The target was a putative RNA-binding protein from Hamiltosporidium, and the sequence shown may be one domain of it. The binder was a nanobody, a single antibody domain that reaches its target mainly through three loops, CDR1, CDR2 and CDR3. Both chains are numbered sequentially from their first residue.

Target sequence: MIFRAHISNLHKSCTQETLLKEFKGYSNILEIKVPKNKYGYNKGYAFIDFSSSVEYLRFIKENNGTFINGKPIKIRKSKNSPLNENMVIYKK

Starting nanobody sequence: EVQLVESGGGQVETGGSLRLSCQASGSTNGIYNMAWFRQRPGKEREFVATINIDTGVKTYGSSVKGRFTISRDNAKSTVYLQMNSLKPEDTAVYYCYALLYSGTSWGQGTQVTVSS

Folding the sequences together gives this model.
Amino acid sequence: MIFRAHISNLHKSCTQETLLKEFKGYSNILEIKVPKNKYGYNKGYAFIDFSSSVEYLRFIKENNGTFINGKPIKIRKSKNSPLNENMVIYKK
Amino acid sequence: EVQLVESGGGQVETGGSLRLSCQASGSTNGIYNMAWFRQRPGKEREFVATINIDTGVKTYGSSVKGRFTISRDNAKSTVYLQMNSLKPEDTAVYYCYALLYSGTSWGQGTQVTVSS
Repeated sequence: MIFRAHISNLHKSCTQETLLKEFKGYSNILEIKVPKNKYGYNKGYAFIDFSSSVEYLRFIKENNGTFINGKPIKIRKSKNSPLNENMVIYKK
Repeated sequence: EVQLVESGGGQVETGGSLRLSCQASGSTNGIYNMAWFRQRPGKEREFVATINIDTGVKTYGSSVKGRFTISRDNAKSTVYLQMNSLKPEDTAVYYCYALLYSGTSWGQGTQVTVSS
């Protein structure tokens, strides 16, 4: 089962690398998706998928409200991960 | 970046075993974890197993838990999927996946066919 968290209030400079480095204390992150605008900056939110419910709940509890690049992030539970989508779409 | 090459797919009878391999090459120091996904004909892709490269922590999808085992080599550039007690519903294309600090990478997939 895959557990998805929604992170909002992200500084526009945050990337997948920024977030993975921030969250390196977790072993079960399966994907981070950081949607970007046409200028290459993130849209202020991201999704993080976990393969463990224990790490997922710990992640939300420990990181909600922490500062990344000077802004306090907000984390909430989200719906199912899109990792179940057809693989052909992901060849880029 | 990172390229992933799967091997070990094929045909096997119900109850049989197969071992899949996925070898990572390129900037492999930037890999956070590696995983297996599968896609059955006409179905959405589903999670099979994952292993964190540094900690060795493993997680399995409920449909394969107890039958499949993910592991890695000492160099942490190759992962394996040992598939035991195979069933016809395990018939799928199996994809290797890597989550990188800088992105993601997918293999091209390897076909596994389990006949009754």

The site on the target combined one face of a helix (Q16, E17, L20, K21), a strand segment (L30, E31) and loop residues (I2, K24, Y26, S27, N28, I29, S51, L83). It therefore offered a greasy patch around L20, I29 and L30, bordered by charged side chains and exposed backbone. Structures and outcomes alike were computed, not measured: each effect came from comparing how a structure prediction model rated the interfaces before and after a change.

The first candidate carried S102R, in CDR3 of the binder, and its predicted binding improved relative to the starting design. S102 had made only marginal contact with the target's Q16. R102 lay against E17 and formed a salt bridge with it, so the likely reason is opposite charges meeting at the helix. This candidate became the baseline.

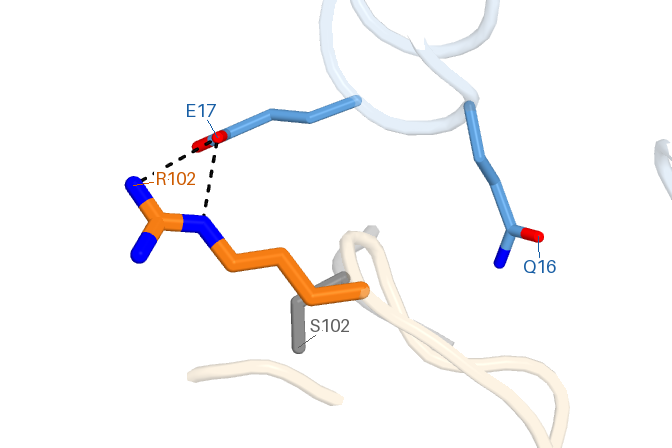
S102R in close-up, with the old side chain in gray, the new one in orange and target residues Q16 and E17 in blue. In every panel, a dashed line is a polar contact in that particular model; a bond that most other predictions lack is treated as absent in the text.

The I53M mutation, in CDR2, was predicted to spare affinity for the target, with about the same result as the baseline. Neither I53 nor M53 had a steady target contact, which fits the small effect. A few framework contacts at the edge of the interface, from Q39 and E44, disappeared without a clear penalty. The baseline stayed as it was.

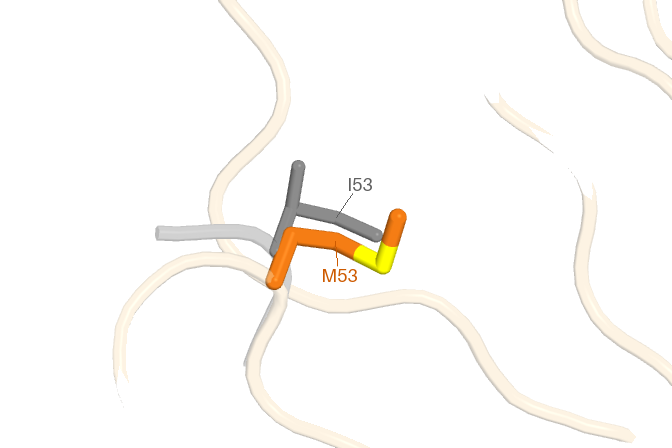
I53M in close-up, with no target residue close enough to be drawn.

With V57K, also in CDR2, the variant's predicted grip on the target was looser than before. V57 had packed on the target's S27, and K57 still did. The framework lost F37's packing on I2 and Q39's contacts with M87, but how the mutation caused this is not evident from the contacts. V57 was kept.

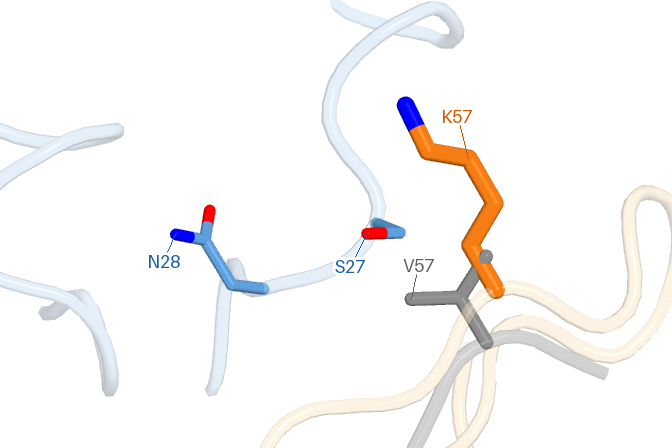
V57K in close-up, beside target residues S27 and N28.

The next candidate paired Y32E in CDR1 with N52L in CDR2, and it was likely a much looser binder than the baseline, by prediction. Y32 had packed on L20 and I29 while its side chain H-bonded to the backbone of Y26; N52 had packed on S27. The model could not place the variant reliably, so its new contacts are unknown. Putting a negative charge where an aromatic ring had met greasy residues may have contributed, but the pair cannot be separated. Neither mutation was carried forward.

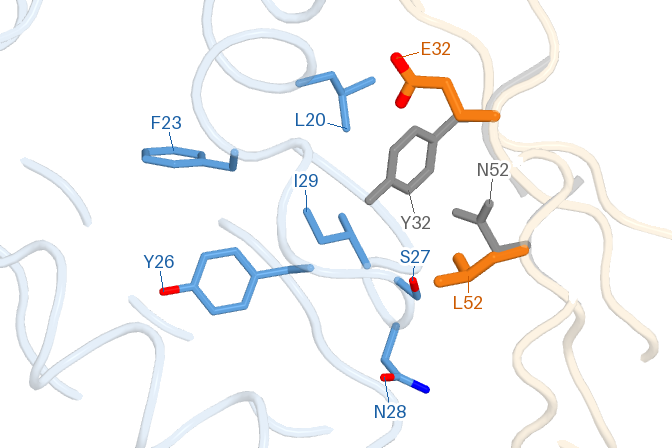
Y32E+N52L laid onto the earlier design's pose, with target residues L20, F23, Y26, S27, N28 and I29.

Y32F+L99R joined a CDR1 mutation to one in CDR3. Versus the baseline, this variant was probably much the weaker binder, according to the model. L99 had packed on L20, I29, L30 and E31, a largely hydrophobic surface poorly suited to a charged arginine. Again no trustworthy placement emerged, and this result alone could not divide the blame. The baseline was unchanged.

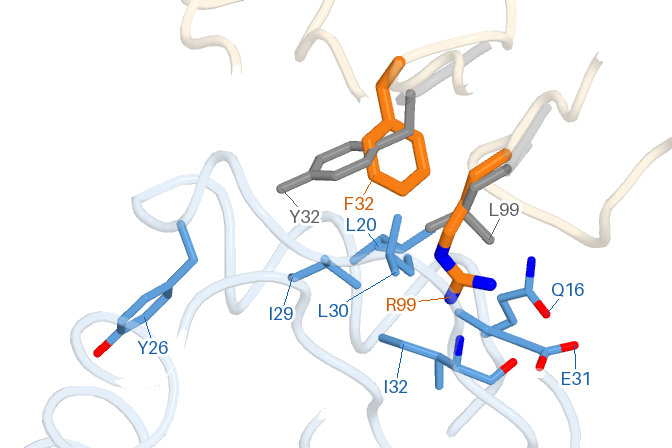
Y32F+L99R laid onto the earlier design's pose, with target residues Q16, L20, Y26, I29, L30, E31 and I32.

Y32K tested position 32 by itself, and predicted binding was severely weakened relative to the baseline. K32 still packed on L20 but lost the contact with I29 and the H-bond to the backbone of Y26. Nearby, N33 lost its H-bond to the backbone of I29, and R102 no longer packed on E17. A flexible, charged chain was probably a poor substitute for an aromatic ring here. Y32 remained.

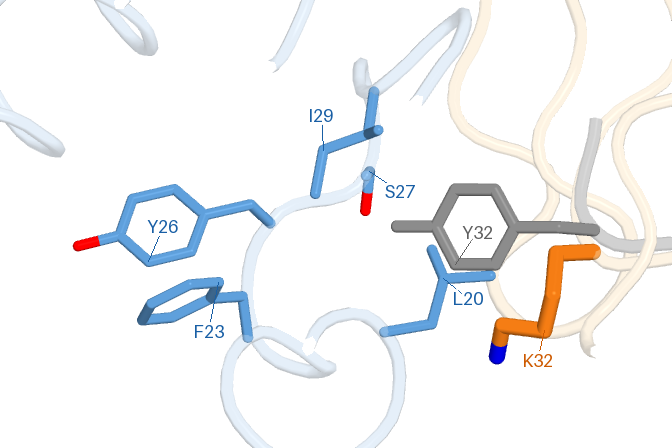
Y32K in close-up, with target residues L20, F23, Y26, S27 and I29.

The T50K mutation, in CDR2, was predicted to compromise affinity for the target heavily. T50 had made only slight contact with L30 and S51. K50 actually gained contacts, packing on N28 and L30 and H-bonding through its side chain to the backbone of S27. Yet N33 lost its own H-bond to that same backbone, so the larger side chain may have taken over a place already well used. The mutation was dropped.

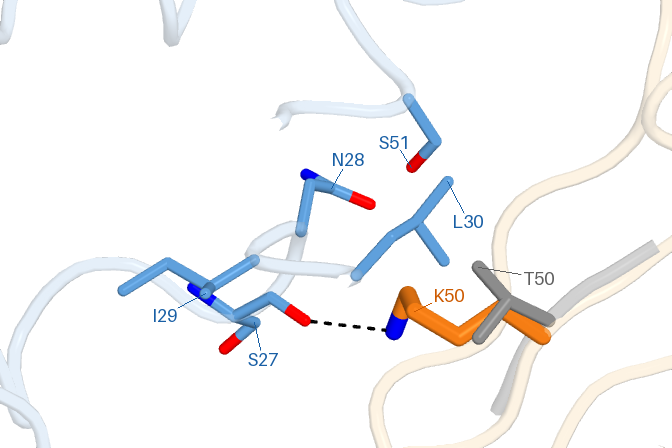
T50K in close-up, with target residues S27, N28, I29, L30 and S51.

With L100F, in CDR3, the variant's grip was looser than before in the model's estimate. Position 100 met the target through its backbone, which H-bonded to Q16 both before and after. The Q39 and E44 contacts that vanished were the same ones lost with I53M, where the outcome barely moved. The contacts therefore do not explain this result. L100 was retained.

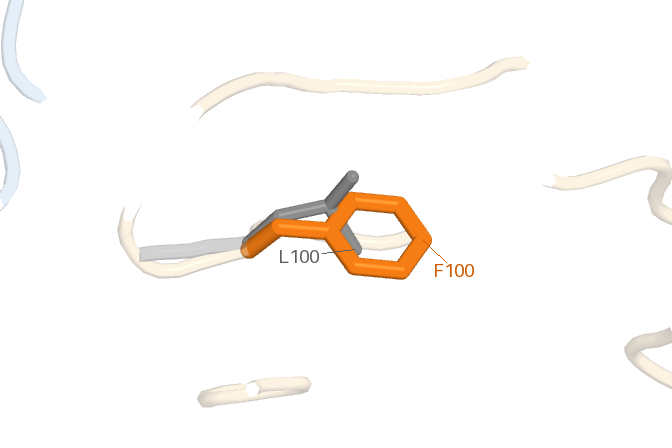
L100F in close-up, with no target residue close enough to be drawn.

N33S+G103R changed CDR1 and CDR3 together, and the model rated the candidate as likely a looser binder than the baseline. N33's side chain had H-bonded to the backbone of S27 and I29, whereas the shorter S33 only grazed I29. At position 103, the backbone H-bond to Q16 was lost, although Y101 gained one. Loss of N33's reach is a plausible cause, but the share of each mutation is unknown. Neither was adopted.

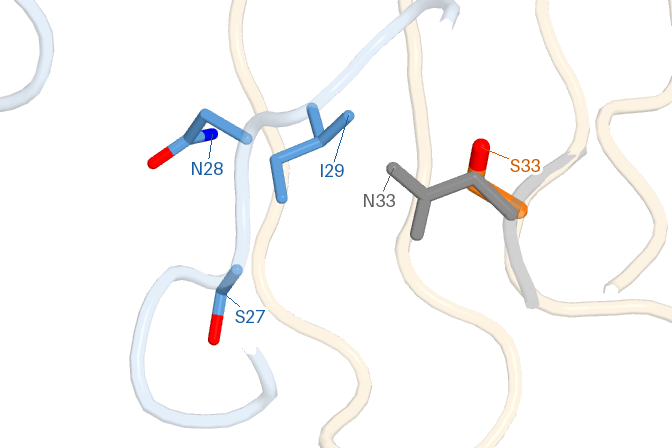
N33S, from the N33S+G103R candidate, in close-up with target residues S27, N28 and I29.

Y32F+Y101W altered two aromatic residues, in CDR1 and CDR3. Versus the baseline, this variant was probably the stronger binder, by prediction. F32 gave up the H-bond to the backbone of Y26 but packed on L20 and K24. W101 packed on L20, K21 and K24, and its backbone H-bonded to Q16 instead of E17. Broader aromatic cover over the helix and its neighboring loop may explain the gain, though the pair was not separated. It also showed that F32 could be accommodated, which shifts suspicion for the earlier failure of Y32F+L99R toward L99R. Both mutations entered the baseline.

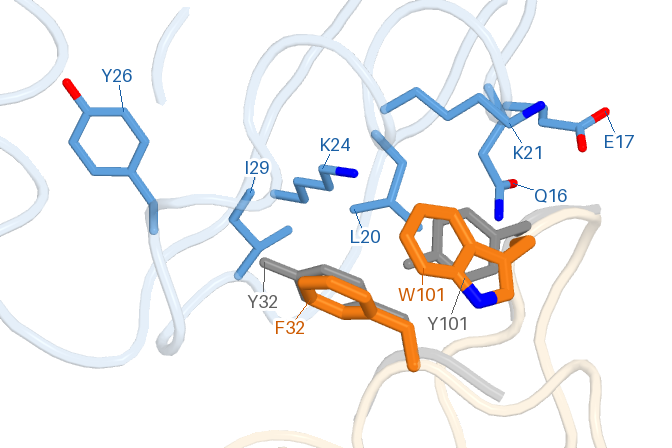
Y32F+Y101W in close-up, with target residues Q16, E17, L20, K21, K24, Y26 and I29.

F32S returned to position 32 in this new setting, and predicted binding was greatly weakened relative to the baseline. F32 had packed on L20 and K24; S32 scarcely reached L20. L99 also lost its packing on L20, and W101 its packing on K24. A small polar side chain was probably unable to fill the space left by the ring. F32 stayed.

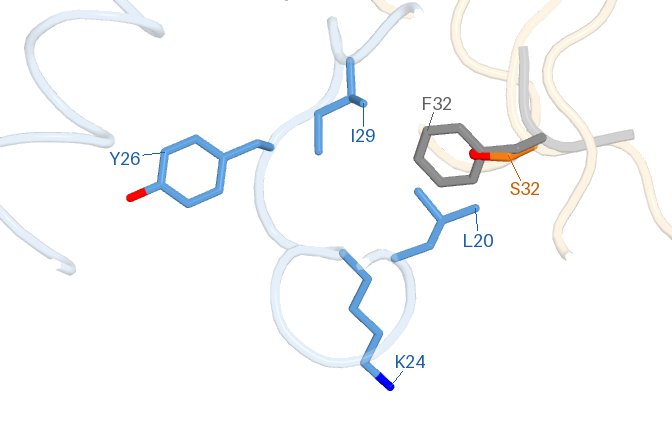
F32S in close-up, with target residues L20, K24, Y26 and I29.

The T59S+W101D mutations, in CDR2 and CDR3, were predicted to compromise affinity for the target severely. D101 kept the backbone H-bond to Q16 but lost the packing on L20, K21 and K24, and it sat near E17, which carries the same charge. S59 had weaker contacts than T59, which had H-bonded to N28 and packed on S51. Losing the indole while adding repulsion is the likelier main cause, but T59S may have added to it. The baseline held.

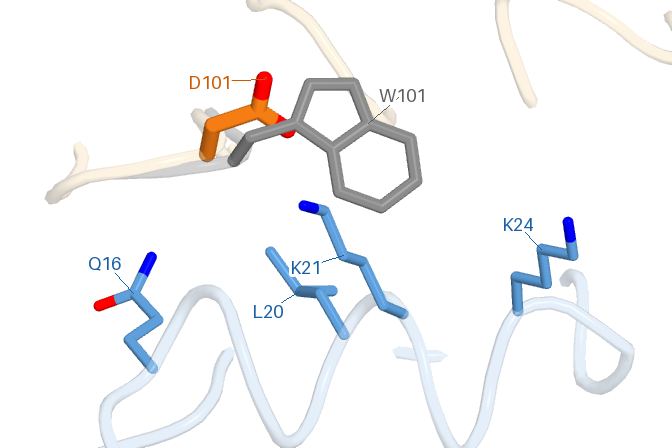
W101D, from the T59S+W101D candidate, in close-up with target residues Q16, L20, K21 and K24.

With T55S, in CDR2, the variant's predicted grip was about the same as before, neither clearly tighter nor looser. T55 had only brushed S27 in the baseline, while S55 H-bonded to it. That one polar contact evidently counted for little in the prediction. T55 was kept.

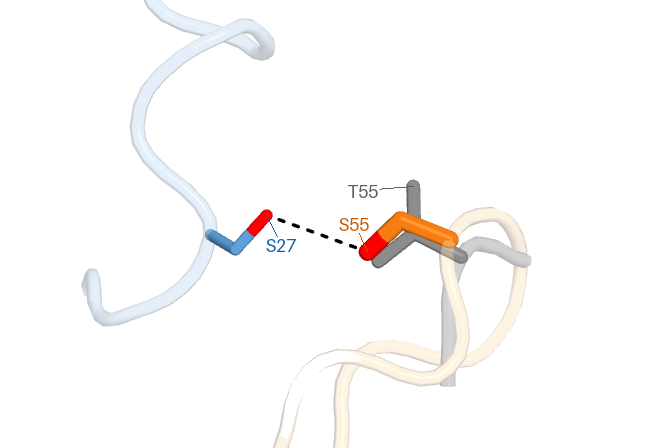
T55S in close-up, beside target residue S27.

K58I+R102S combined a CDR2 mutation with one in CDR3, and the candidate was likely a looser binder than the baseline, by prediction. Position 58 had no steady target contact with either residue. S102 lost the salt bridge to E17 and touched the helix only lightly. The result agrees with the effect of S102R, although K58I could have played some part. Both changes were set aside.

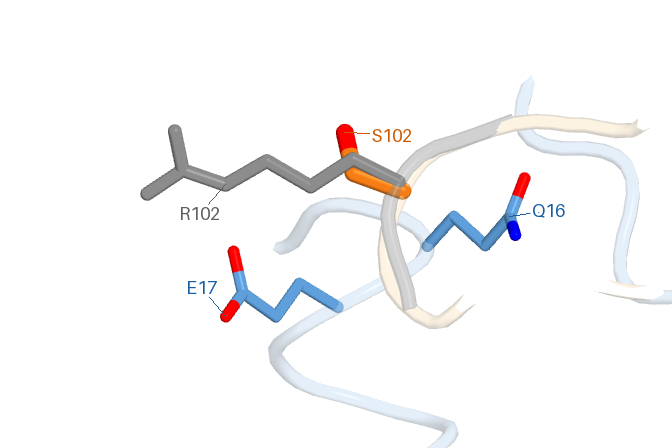
R102S, from the K58I+R102S candidate, in close-up with target residues Q16 and E17.

N33L+L99V changed CDR1 and CDR3. Versus the baseline, this variant was probably far the weaker binder, in the model's estimate. L33 could not offer the side-chain H-bonds that N33 had made to the backbone of S27 and I29, and V99 was smaller than the leucine that had packed on L20, I29, L30 and E31. With no dependable placement, the two effects cannot be told apart. N33 and L99 remained.

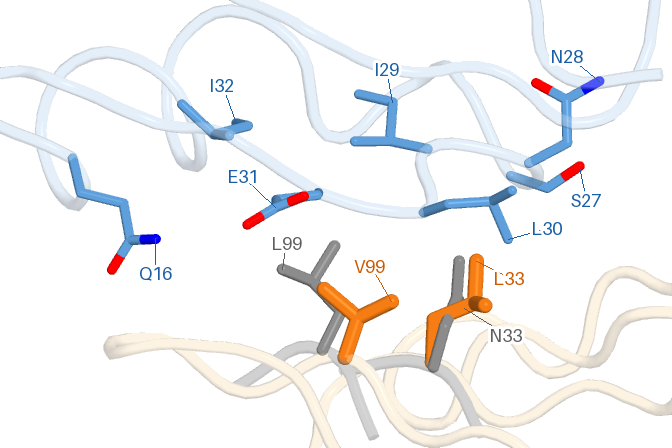
N33L+L99V laid onto the earlier design's pose, with target residues Q16, S27, N28, I29, L30, E31 and I32.

T55D revisited the CDR2 position, and predicted binding improved relative to the baseline. D55 H-bonded to S27, where T55 had made only slight contact. Since S55 had formed an H-bond to S27 without a clear gain, that bond alone is not a sufficient explanation; the aspartate's negative charge may matter, but the contacts do not show how. This candidate became the baseline.

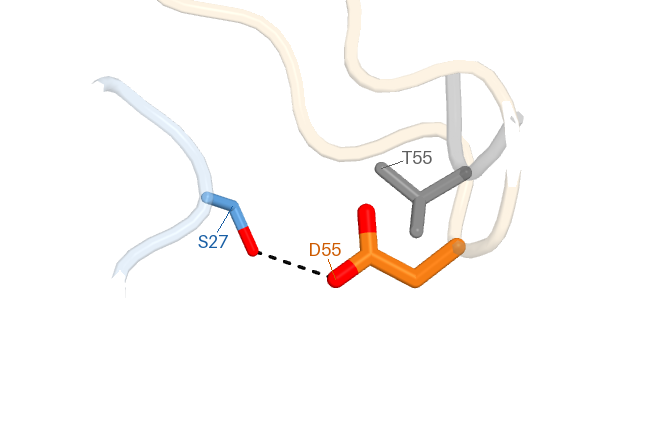
T55D in close-up, beside target residue S27.

The best design overall was this T55D candidate, which also carried S102R, Y32F and Y101W. It was predicted to be far better than the starting nanobody, with moderate confidence in its interface.

Best design sequence: EVQLVESGGGQVETGGSLRLSCQASGSTNGIFNMAWFRQRPGKEREFVATINIDDGVKTYGSSVKGRFTISRDNAKSTVYLQMNSLKPEDTAVYYCYALLWRGTSWGQGTQVTVSS

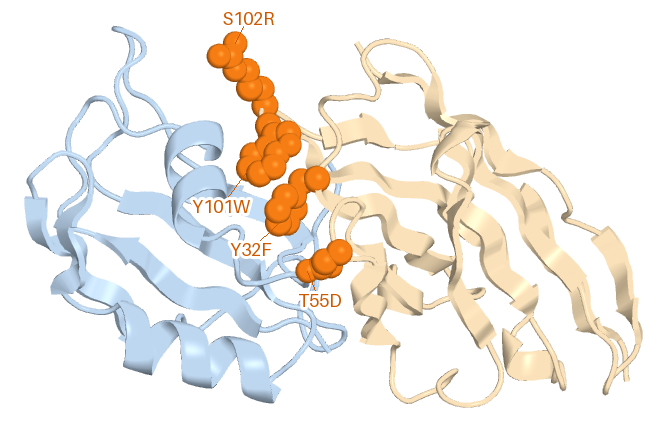
The whole complex, with the target in pale blue, the binder in pale orange and the side chains that differ from the start as orange spheres.

The predictions favored a binder that covers the target's greasy patch and satisfies the polar groups around it. Position 32 needed an aromatic ring: tyrosine and phenylalanine both served, while lysine and serine were strongly disfavored, as was glutamate in a paired change. Leucine at 99 suited L20, I29 and L30, and arginine or valine there appeared only in failed pairs. Tryptophan at 101 looked favorable alongside F32, whereas aspartate, tested with T59S, did not.

Around that core, R102 suited E17, and N33 was worth keeping for its H-bonds to the backbone of S27 and I29, though its replacements were tested only in pairs. Aspartate was favored at 55, for reasons only partly visible. T50, V57 and L100 were best left alone: lysine was unfavorable at 50 and 57, as was phenylalanine at 100. Position 53 tolerated methionine. Above all, the predictions warned against placing charge on the greasy patch, acidic residues near E17, or bulk where it might displace N33. A new contact was not enough if it cost a better one.